Side-chain edits in a minibinder against a DUF1993 protein

The target is a DUF1993 domain-containing protein from the fungal family Ajellomycetaceae.

Target sequence: MPFSTYDASVGMVLKTLKSLDAILASAEEHAATKNLNVDDYVQAKLYEDMKPLDFQSTFAGLRKQTTDAIASLQKVDPDSVEGKETRLITMGLGPGKTKELSAKDYIVGYSVPNSFFHLQTSYAILRQQGVPLGKRVYIAPFSS

Its binding site combines helical surfaces, strand residues and nearby loops. The binder is a minibinder of 64 residues.

Starting binder sequence: MEIEDLPPELQALVRRAREIARRRKAGEPPSDADMRPTPAERFIVAVMTFNDENVEIPADDDFQ

Computed backbone of the complex, before any changes:
């Protein structure tokens, strides 16, 4: 079975977002069960100098950002990425700094790892806050 | 996929990225506009601009 560029890029990012959505849903359910304020989660951090779950300040806003991103990625078709692996793009690295790399290298070397970084950090913050998360809820969207 | 198929916020981000690239290629002064996309938005902008020349995908906060 061929594994396409779409599967490795859009497909993987989409699954990380669906995992994030499932994790956020679990946090919301937990907060409701324990009579907690879900908006306390968005300011939580793993460490003082790390970014919180979301700077935008509401849990509902984070849920909407996540579901909107899922809907948008579902509209991306394979022609957006197939055959474009060697196309060169410019990646910003901060003020006045850039790096040129292939679309393939951008996808496998930045976009996909970065998506997992945000997913894993979100999971860890919510777990630290007492949400009873486990690997099952995390992995389920990747298995479908 | 055409840019018009995206939600308005994403359309604006793609257009902004293309305009910045157009100005750079033309030697025009940079726009005052700054892009602060979410990780998912950044990815979608990148995918939508793979065929565009000189488009810079904005930095993540982690690179600053």
């Amino acid at each position: 079975m061929p594994f396409s560029t779409y599967d490795a890029s859009v497909g993987m990012v989409l699954k990380t977002l669906k995992s994030l959505d499932a994790i956020l849903a679990s946090a919301e359910e937990h907060a409701a069960t324990k009579n907690l304020n879900v908006d306390d989660y968005v300011q939580a951090k793993l460490y003082e100098d790390m970014k919180p779950l979301d700077f935008q300040s509401t849990f509902a806003g984070l849920r909407k950002q996540t579901t909107d991103a899922i809907a948008s990625l579902q509209k991306v078709d394979p022609d957006s990425v197939e055959g474009k692996e060697t196309r060169l793009i410019t990646m910003g690295l901060g003020p006045g700094k850039t790096k040129e790399l292939s679309a393939k290298d951008y996808i496998v070397g930045y976009s996909v790892p970065n998506s997992f970084f945000h997913l894993q950090t979100s999971y860890a913050i919510l777990r630290q806050q007492g949400v009873p998360l486990g690997k099952r809820v995390y992995i389920a969207p990747f298995s479908s | 996929m055409e840019i018009e198929d995206l939600p308005p916020e994403l359309q604006a981000l793609v257009r902004r990225a293309r305009e910045i690239a157009r100005r750079r290629k033309a030697g025009e002064p940079p726009s005052d506009a700054d892009m602060r996309p979410t990780p998912a938005e950044r990815f979608i902008v990148a995918v939508m601009t793979f065929n565009d020349e000189n488009v810079e995908i904005p930095a993540d906060d982690d690179f600053q």

All structures and outcomes here are computed, and none is measured experimentally. Each variant is made from the best design so far, called the incumbent, and compared with it. The first incumbent is the starting design, which cannot be placed reliably on the target.

Variant 1. Does F63→R make this a better or a worse binder? Prediction: Neither; it stays comparable. In this binder loop, the new arginine only grazes target M50 and K51, and trading an aromatic ring for a positive charge brings no evident benefit. The edit is not kept.

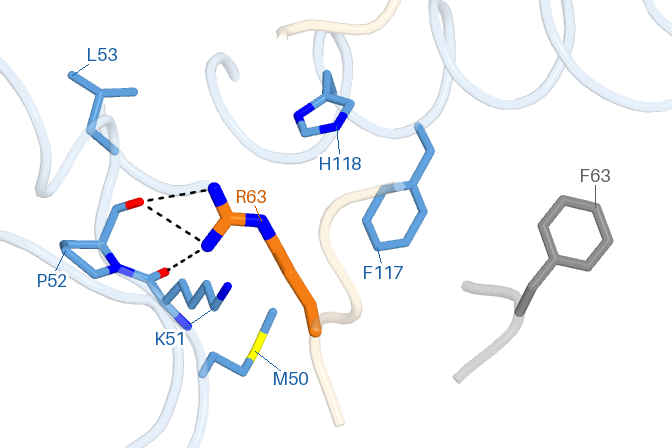
F63→R near target M50, K51 and H118, with the old binder laid onto the new pose, the old side chain gray, the new one orange and target residues blue. Only one of the repeated predictions is pictured each time, with dashes for its possible hydrogen bonds; only those that persist from model to model count as bonds in the text.

Variant 2. Does A40→L reduce binding to the target? Prediction: Yes, it reduces it. Leucine adds bulk to the binder's second helix, where there may be room only for a small side chain. Neither design has a dependable pose to confirm this, and alanine stays.

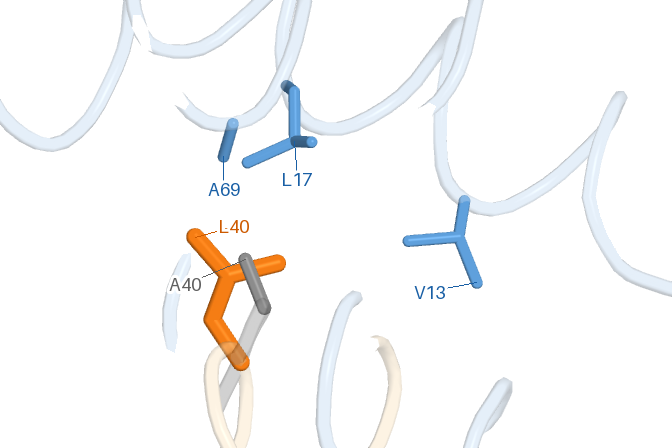
A40→L with target V13, L17 and A69.

Variant 3. Will F43→V let the binder engage the target more strongly? Prediction: No, less strongly. Valine offers less nonpolar surface than phenylalanine and generally suits helices less well. Either could matter in the binder's second helix, but the contacts are too uncertain to tell.

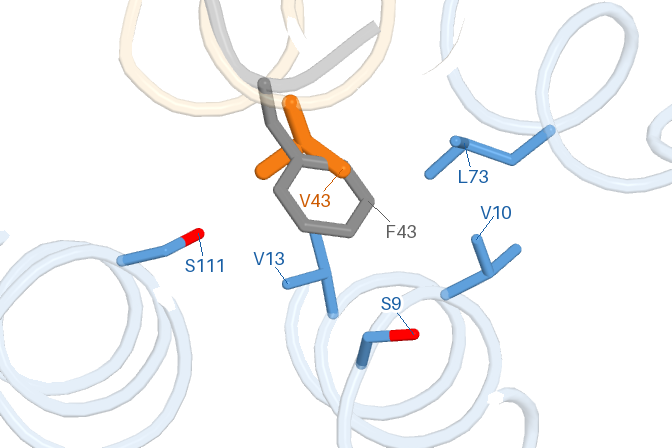
F43→V among target S9, V10, V13 and L73.

Variant 4. In what direction, if any, does F63→E move binding? Prediction: No direction; it stays put. The glutamate makes no lasting contact with the target. Since this binder loop position accepts a ring or either charge, it probably contributes little, and the incumbent stands.

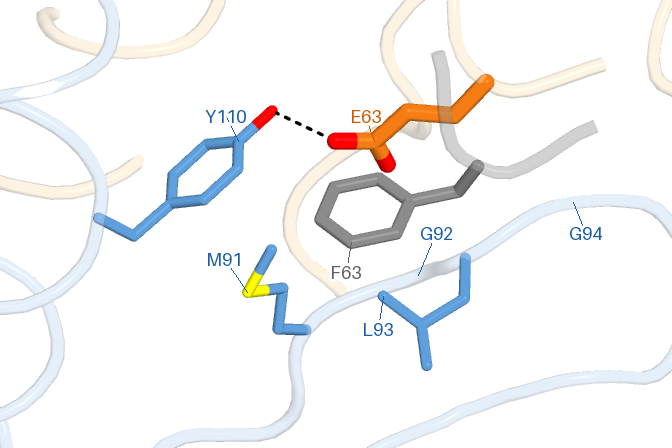
F63→E with target M91, L93 and Y110.

Variant 5. With F43→N, does the binder hold onto the target any differently? Prediction: Yes, it loses hold. No trustworthy pose explains the loss. Still, a smaller nonpolar residue and a polar one both fall short at this helix position, which suggests a need for a large hydrophobic side chain. The binder keeps F43.

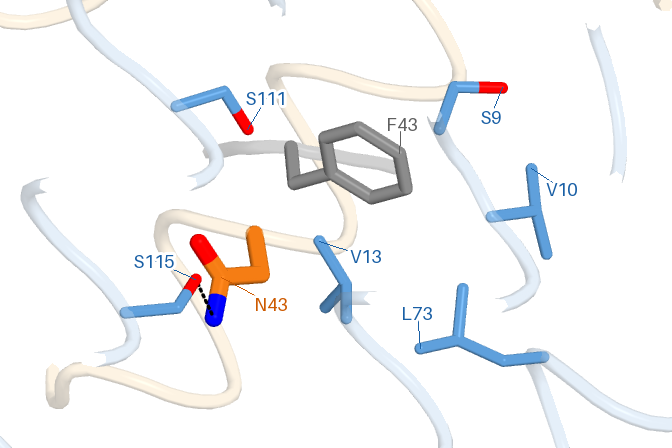
F43→N among target V10, V13, L73 and S111.

Variant 6. Where does I57→V belong: stronger binder, weaker binder or no change? Prediction: No change. Valine is one carbon smaller but keeps the branching near the backbone that suits the binder's strand. Its contacts are unresolved, and the edit is set aside.

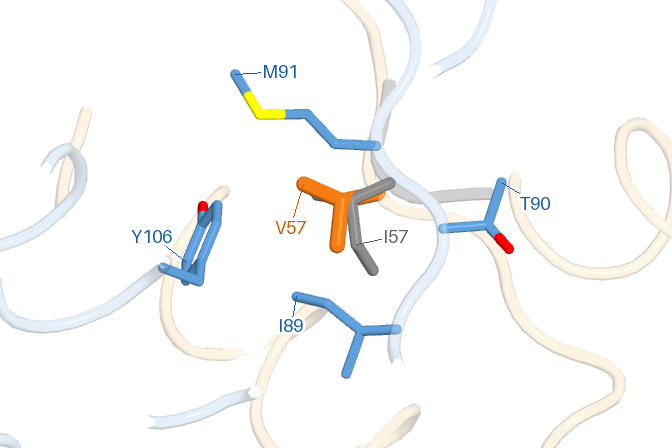
I57→V with target I89, T90, M91 and Y106.

Variant 7. Is the binder better or worse with I57→L? Prediction: Neither; it remains comparable. Leucine has the same size as isoleucine with a different branch point. The pose is still uncertain, but this strand position seems to tolerate modest changes in aliphatic shape. Isoleucine stays.

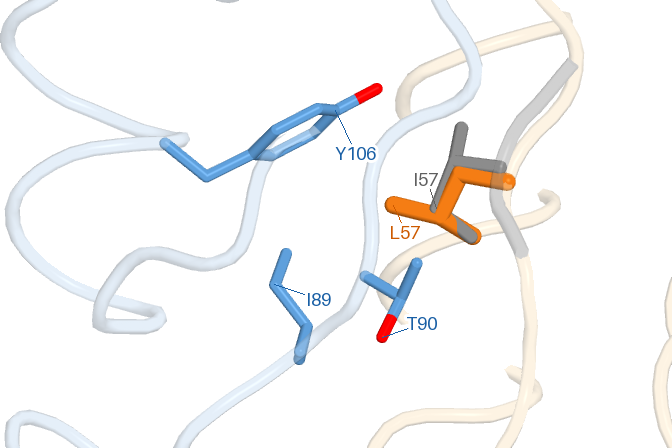
I57→L beside target I89, T90 and Y106.

Variant 8. Does I57→Y weaken binding? Prediction: Yes, it weakens it. Tyrosine puts a bulky ring and a hydroxyl on the binder's strand. Given that valine and leucine are tolerated, size or polarity is a plausible cause, though there are no reliable contacts to check. The edit is dropped.

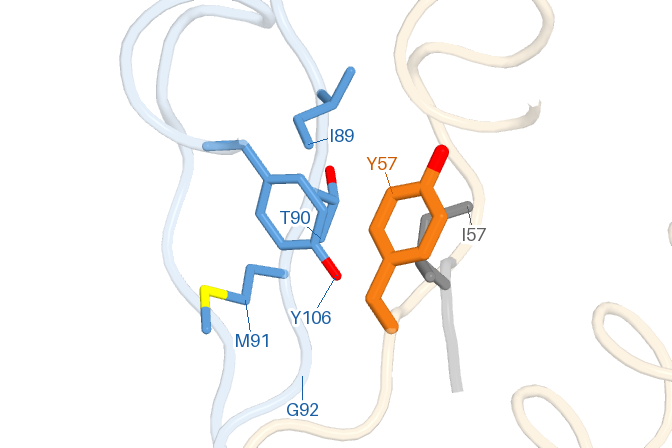
I57→Y with target I89, M91 and Y106.

Variant 9. Will R42→V/I57→R let the binder engage more strongly? Prediction: No, less strongly. The binder loses a positive charge from its second helix and gains one on its strand, and its placement remains unsettled. Neither edit is tested alone, so neither can take the blame. The starting design is still the incumbent.

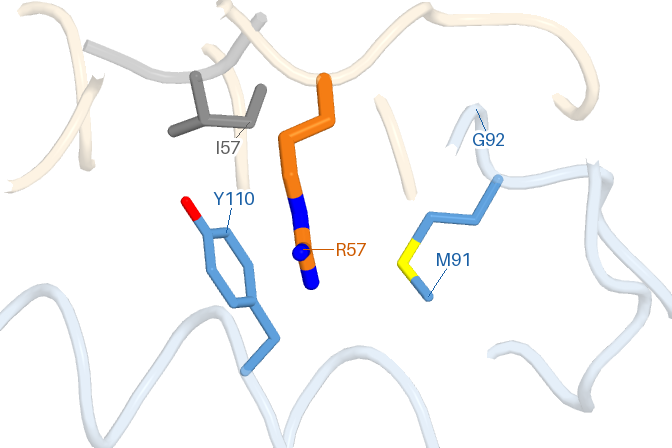
I57→R with target M91, G92 and Y110, the old binder laid onto the new pose.

Variant 10. Which way, if any, does A46→F move binding? Prediction: Upward, by a large margin. The incumbent has no reliable placement, whereas this variant settles onto the target, with F46 of its second helix packed against target I89, A103, Y106 and I107. The ring likely fills a hydrophobic patch between the target's strand and helix that alanine's methyl group cannot cover. This variant becomes the incumbent.

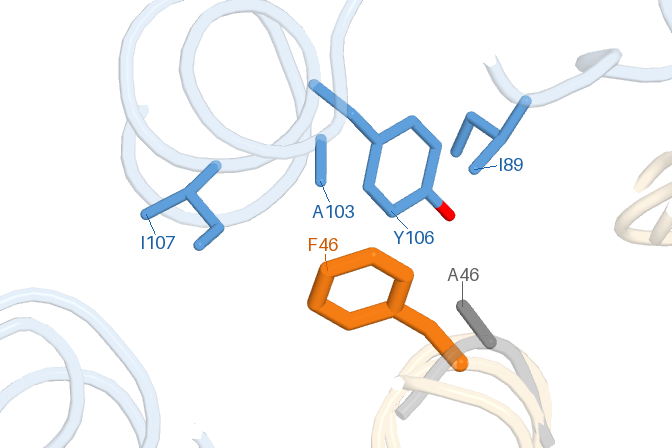
A46→F among target I89, A103, Y106 and I107.

Variant 11. Does T38→N change the binder's hold on the target? Prediction: Not really; same as before. Both side chains at this binder loop position just brush target Q65. Elsewhere, binder N51 gains a hydrogen bond to target R87, and binder E56 gains packing against target G92 and T98. Binder F46, V47 and F50 lose contact with target I89, V10 and E82, respectively. These shifts may offset one another, and the edit is not kept.

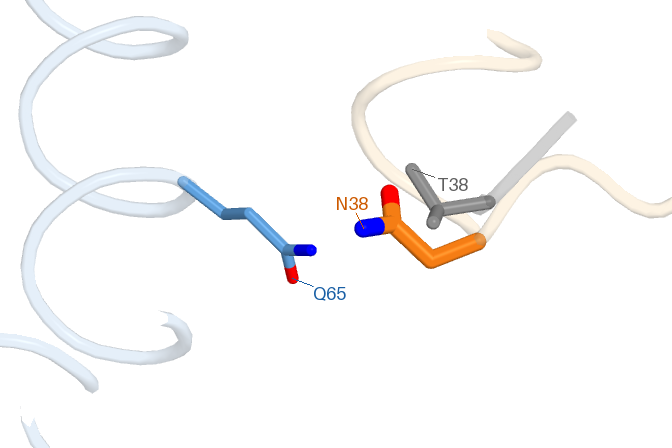
T38→N beside target Q65.

Variant 12. Does E56→Y count as a stronger binder, a weaker binder or no change? Prediction: Stronger binder. On the binder's strand, glutamate rests against target T90, while tyrosine covers both T90 and G92. Glycine leaves its backbone exposed, offering a surface that a flat ring can lie on, which may explain the gain. Y56 joins F46 in the incumbent.

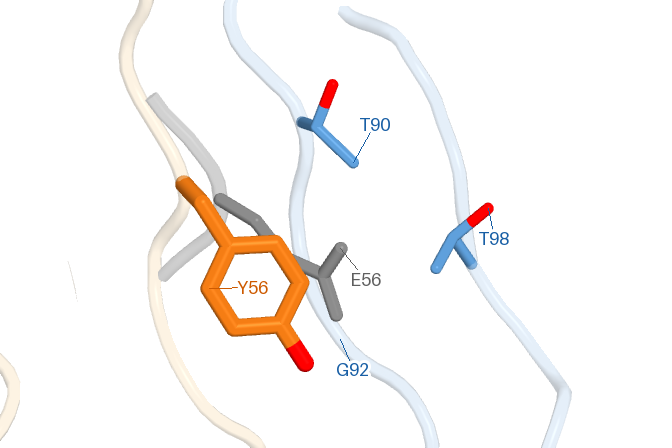
E56→Y with target T90, G92 and T98.

Variant 13. Does A59→P yield a better or a worse binder? Prediction: Neither; the two are comparable. Alanine in this binder loop already touches target G92 and L93, and proline extends the contact to G94. The extra contact and stiffer backbone bring no clear advantage, so alanine remains.

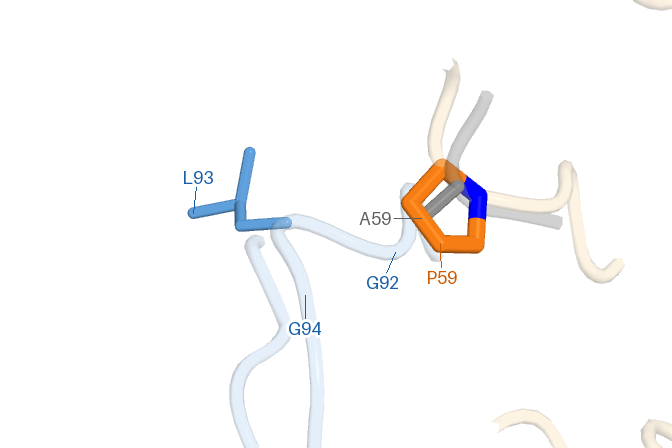
A59→P alongside target G92, L93 and G94.

Variant 14. Does P29→V/F50→L reduce binding? Prediction: No, it increases it. Binder loop position 29 has no persistent target contact before or after. In the second helix, L50 keeps phenylalanine's packing against target V81 and K84 and its backbone hydrogen bond to R87, but trades packing against E82 for R87. Binder N51 gains a hydrogen bond to target K84, while binder F43 and V47 lose contact with target S111 and V10, respectively. Leucine may fit the nonpolar stems of lysine and arginine better, but no variant separates the two edits. Both are carried forward.

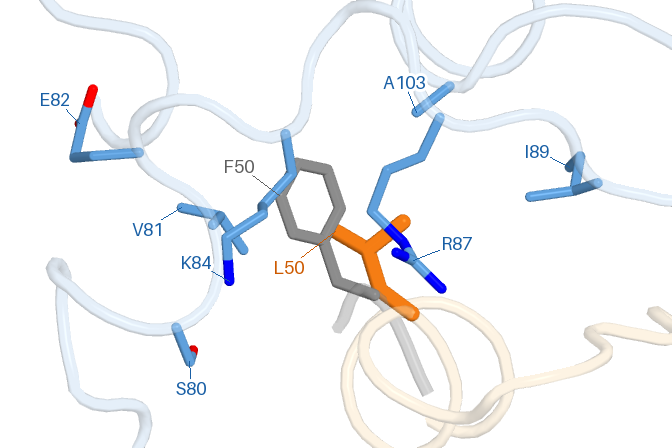
F50→L among target V81, E82, K84 and R87.

Variant 15. Will V55→L make the binder engage more strongly? Prediction: No, less strongly. Both residues on the binder's strand lie against target I89 and make a backbone-to-backbone hydrogen bond with target T90, so the contacts do not explain the loss. Leucine's extra bulk may be hard to accommodate. Valine stays.

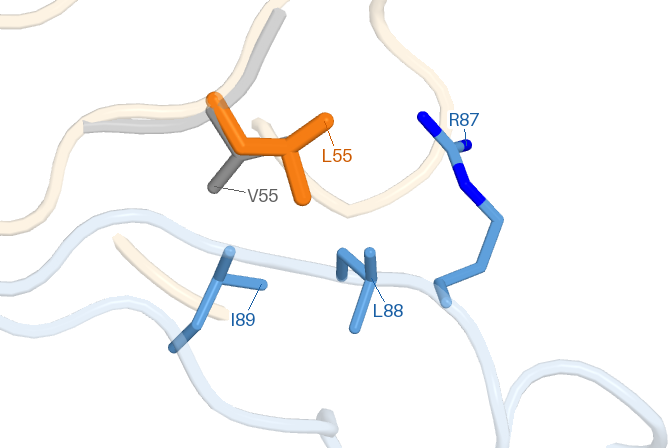
V55→L with target R87, L88 and I89.

Variant 16. In what direction, if any, does V55→S shift binding? Prediction: None; it stays level. Serine preserves the backbone hydrogen bond with target T90, although both it and binder F46 lose contact with target I89. Taken with the leucine result, this suggests that strand pairing and compact size matter more here than hydrophobic packing. The incumbent is unchanged.

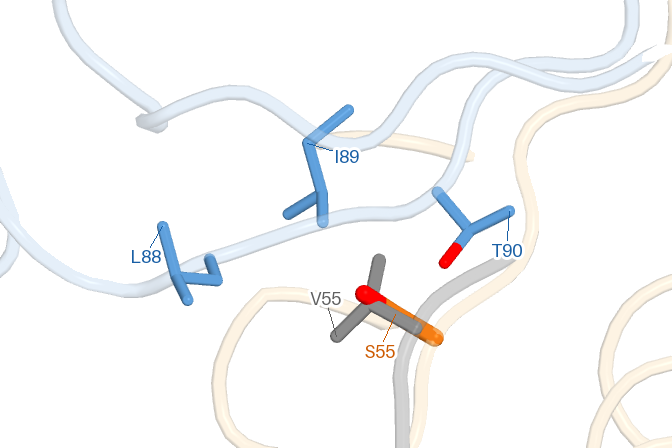
V55→S with target L88, I89 and T90.

Variant 17. With E53→K/F63→I, does the binder hold on any differently? Prediction: Not really; much as before. Both edits lie in binder loops. Position 53 only skims target R87 with either charge. I63 reaches target L93, where phenylalanine has no stable contact, but binder A59 loses touch with target G92. The pair may simply exchange one peripheral contact for another, and it is not kept.

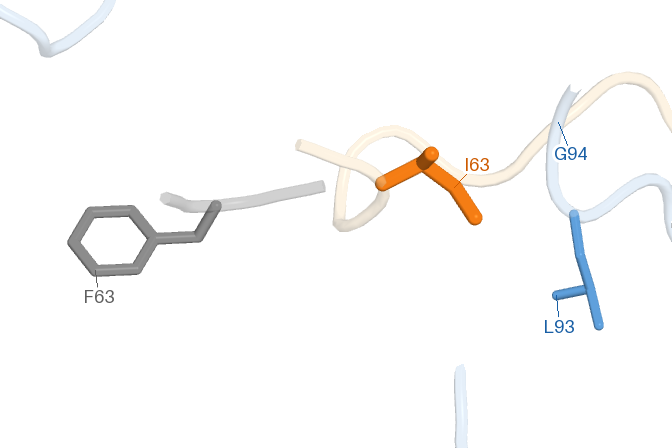
F63→I near target L93 and G94, the old binder laid onto the new pose.

Variant 18. Which bin fits R24→D/E41→Q: stronger binder, weaker binder or no change? Prediction: No change. In the binder's first helix, aspartate gives up arginine's glancing contact with target T90 and T98. Position 41, in the second helix, has no consistent target partner as either residue. Both charges probably lie outside the core interface, and neither edit is adopted.

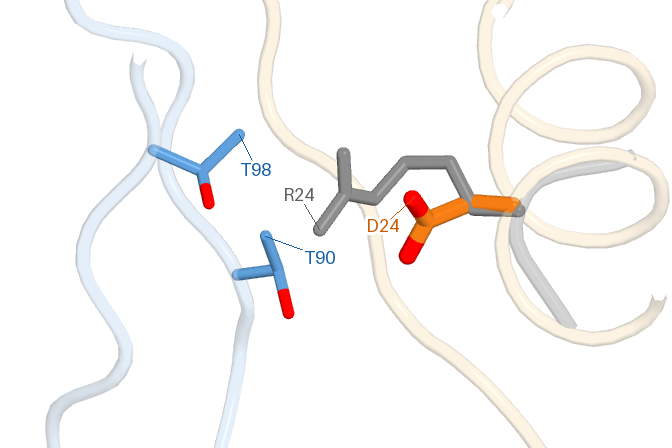
R24→D with target T90 and T98.

The best design overall is variant 14, which carries P29→V/A46→F/F50→L/E56→Y. Its modelled interface is confident, and it is predicted to bind far better than the starting design.

Final binder sequence: MEIEDLPPELQALVRRAREIARRRKAGEVPSDADMRPTPAERFIVFVMTLNDENVYIPADDDFQ

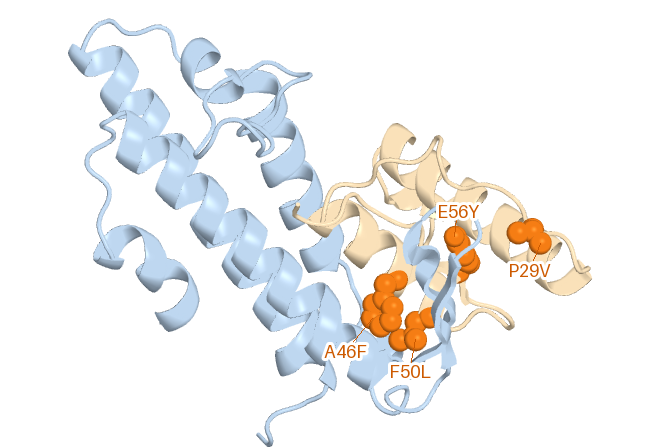
The whole final complex, with the target pale blue, the binder pale orange and the side chains that differ from the start shown as orange spheres.

For this target, the predictions favor a hydrophobic helix face with large rings at binder positions 43 and 46. In the final model, F46 sits against target I89, A103, Y106 and I107, and F43 against target S9, V10, V13 and L73. Binder I44 and V47 extend this face to target A69, L73 and V76, while the small A40 meets target L17. Leucine at binder position 50, against target V81, K84 and R87, is favored too, though it is tested only alongside V29.

The predictions also favor a binder strand paired with the target's backbone at T90 and G92. It is best served by a compact residue at 55, tyrosine at 56 and a medium aliphatic side chain at 57, next to target Y106. Polar contacts complete the modelled interface, including hydrogen bonds from binder N51 to target S80 and K84 and a salt bridge from binder D61 to target K51, though no variant edits those residues.

On the binder, the predictions argue against leucine at 40 or 55, smaller side chains at 43 or 46, and tyrosine at 57. Edits at binder positions 24, 38, 41, 53, 59 and 63 leave predicted binding about the same, even when they add a contact.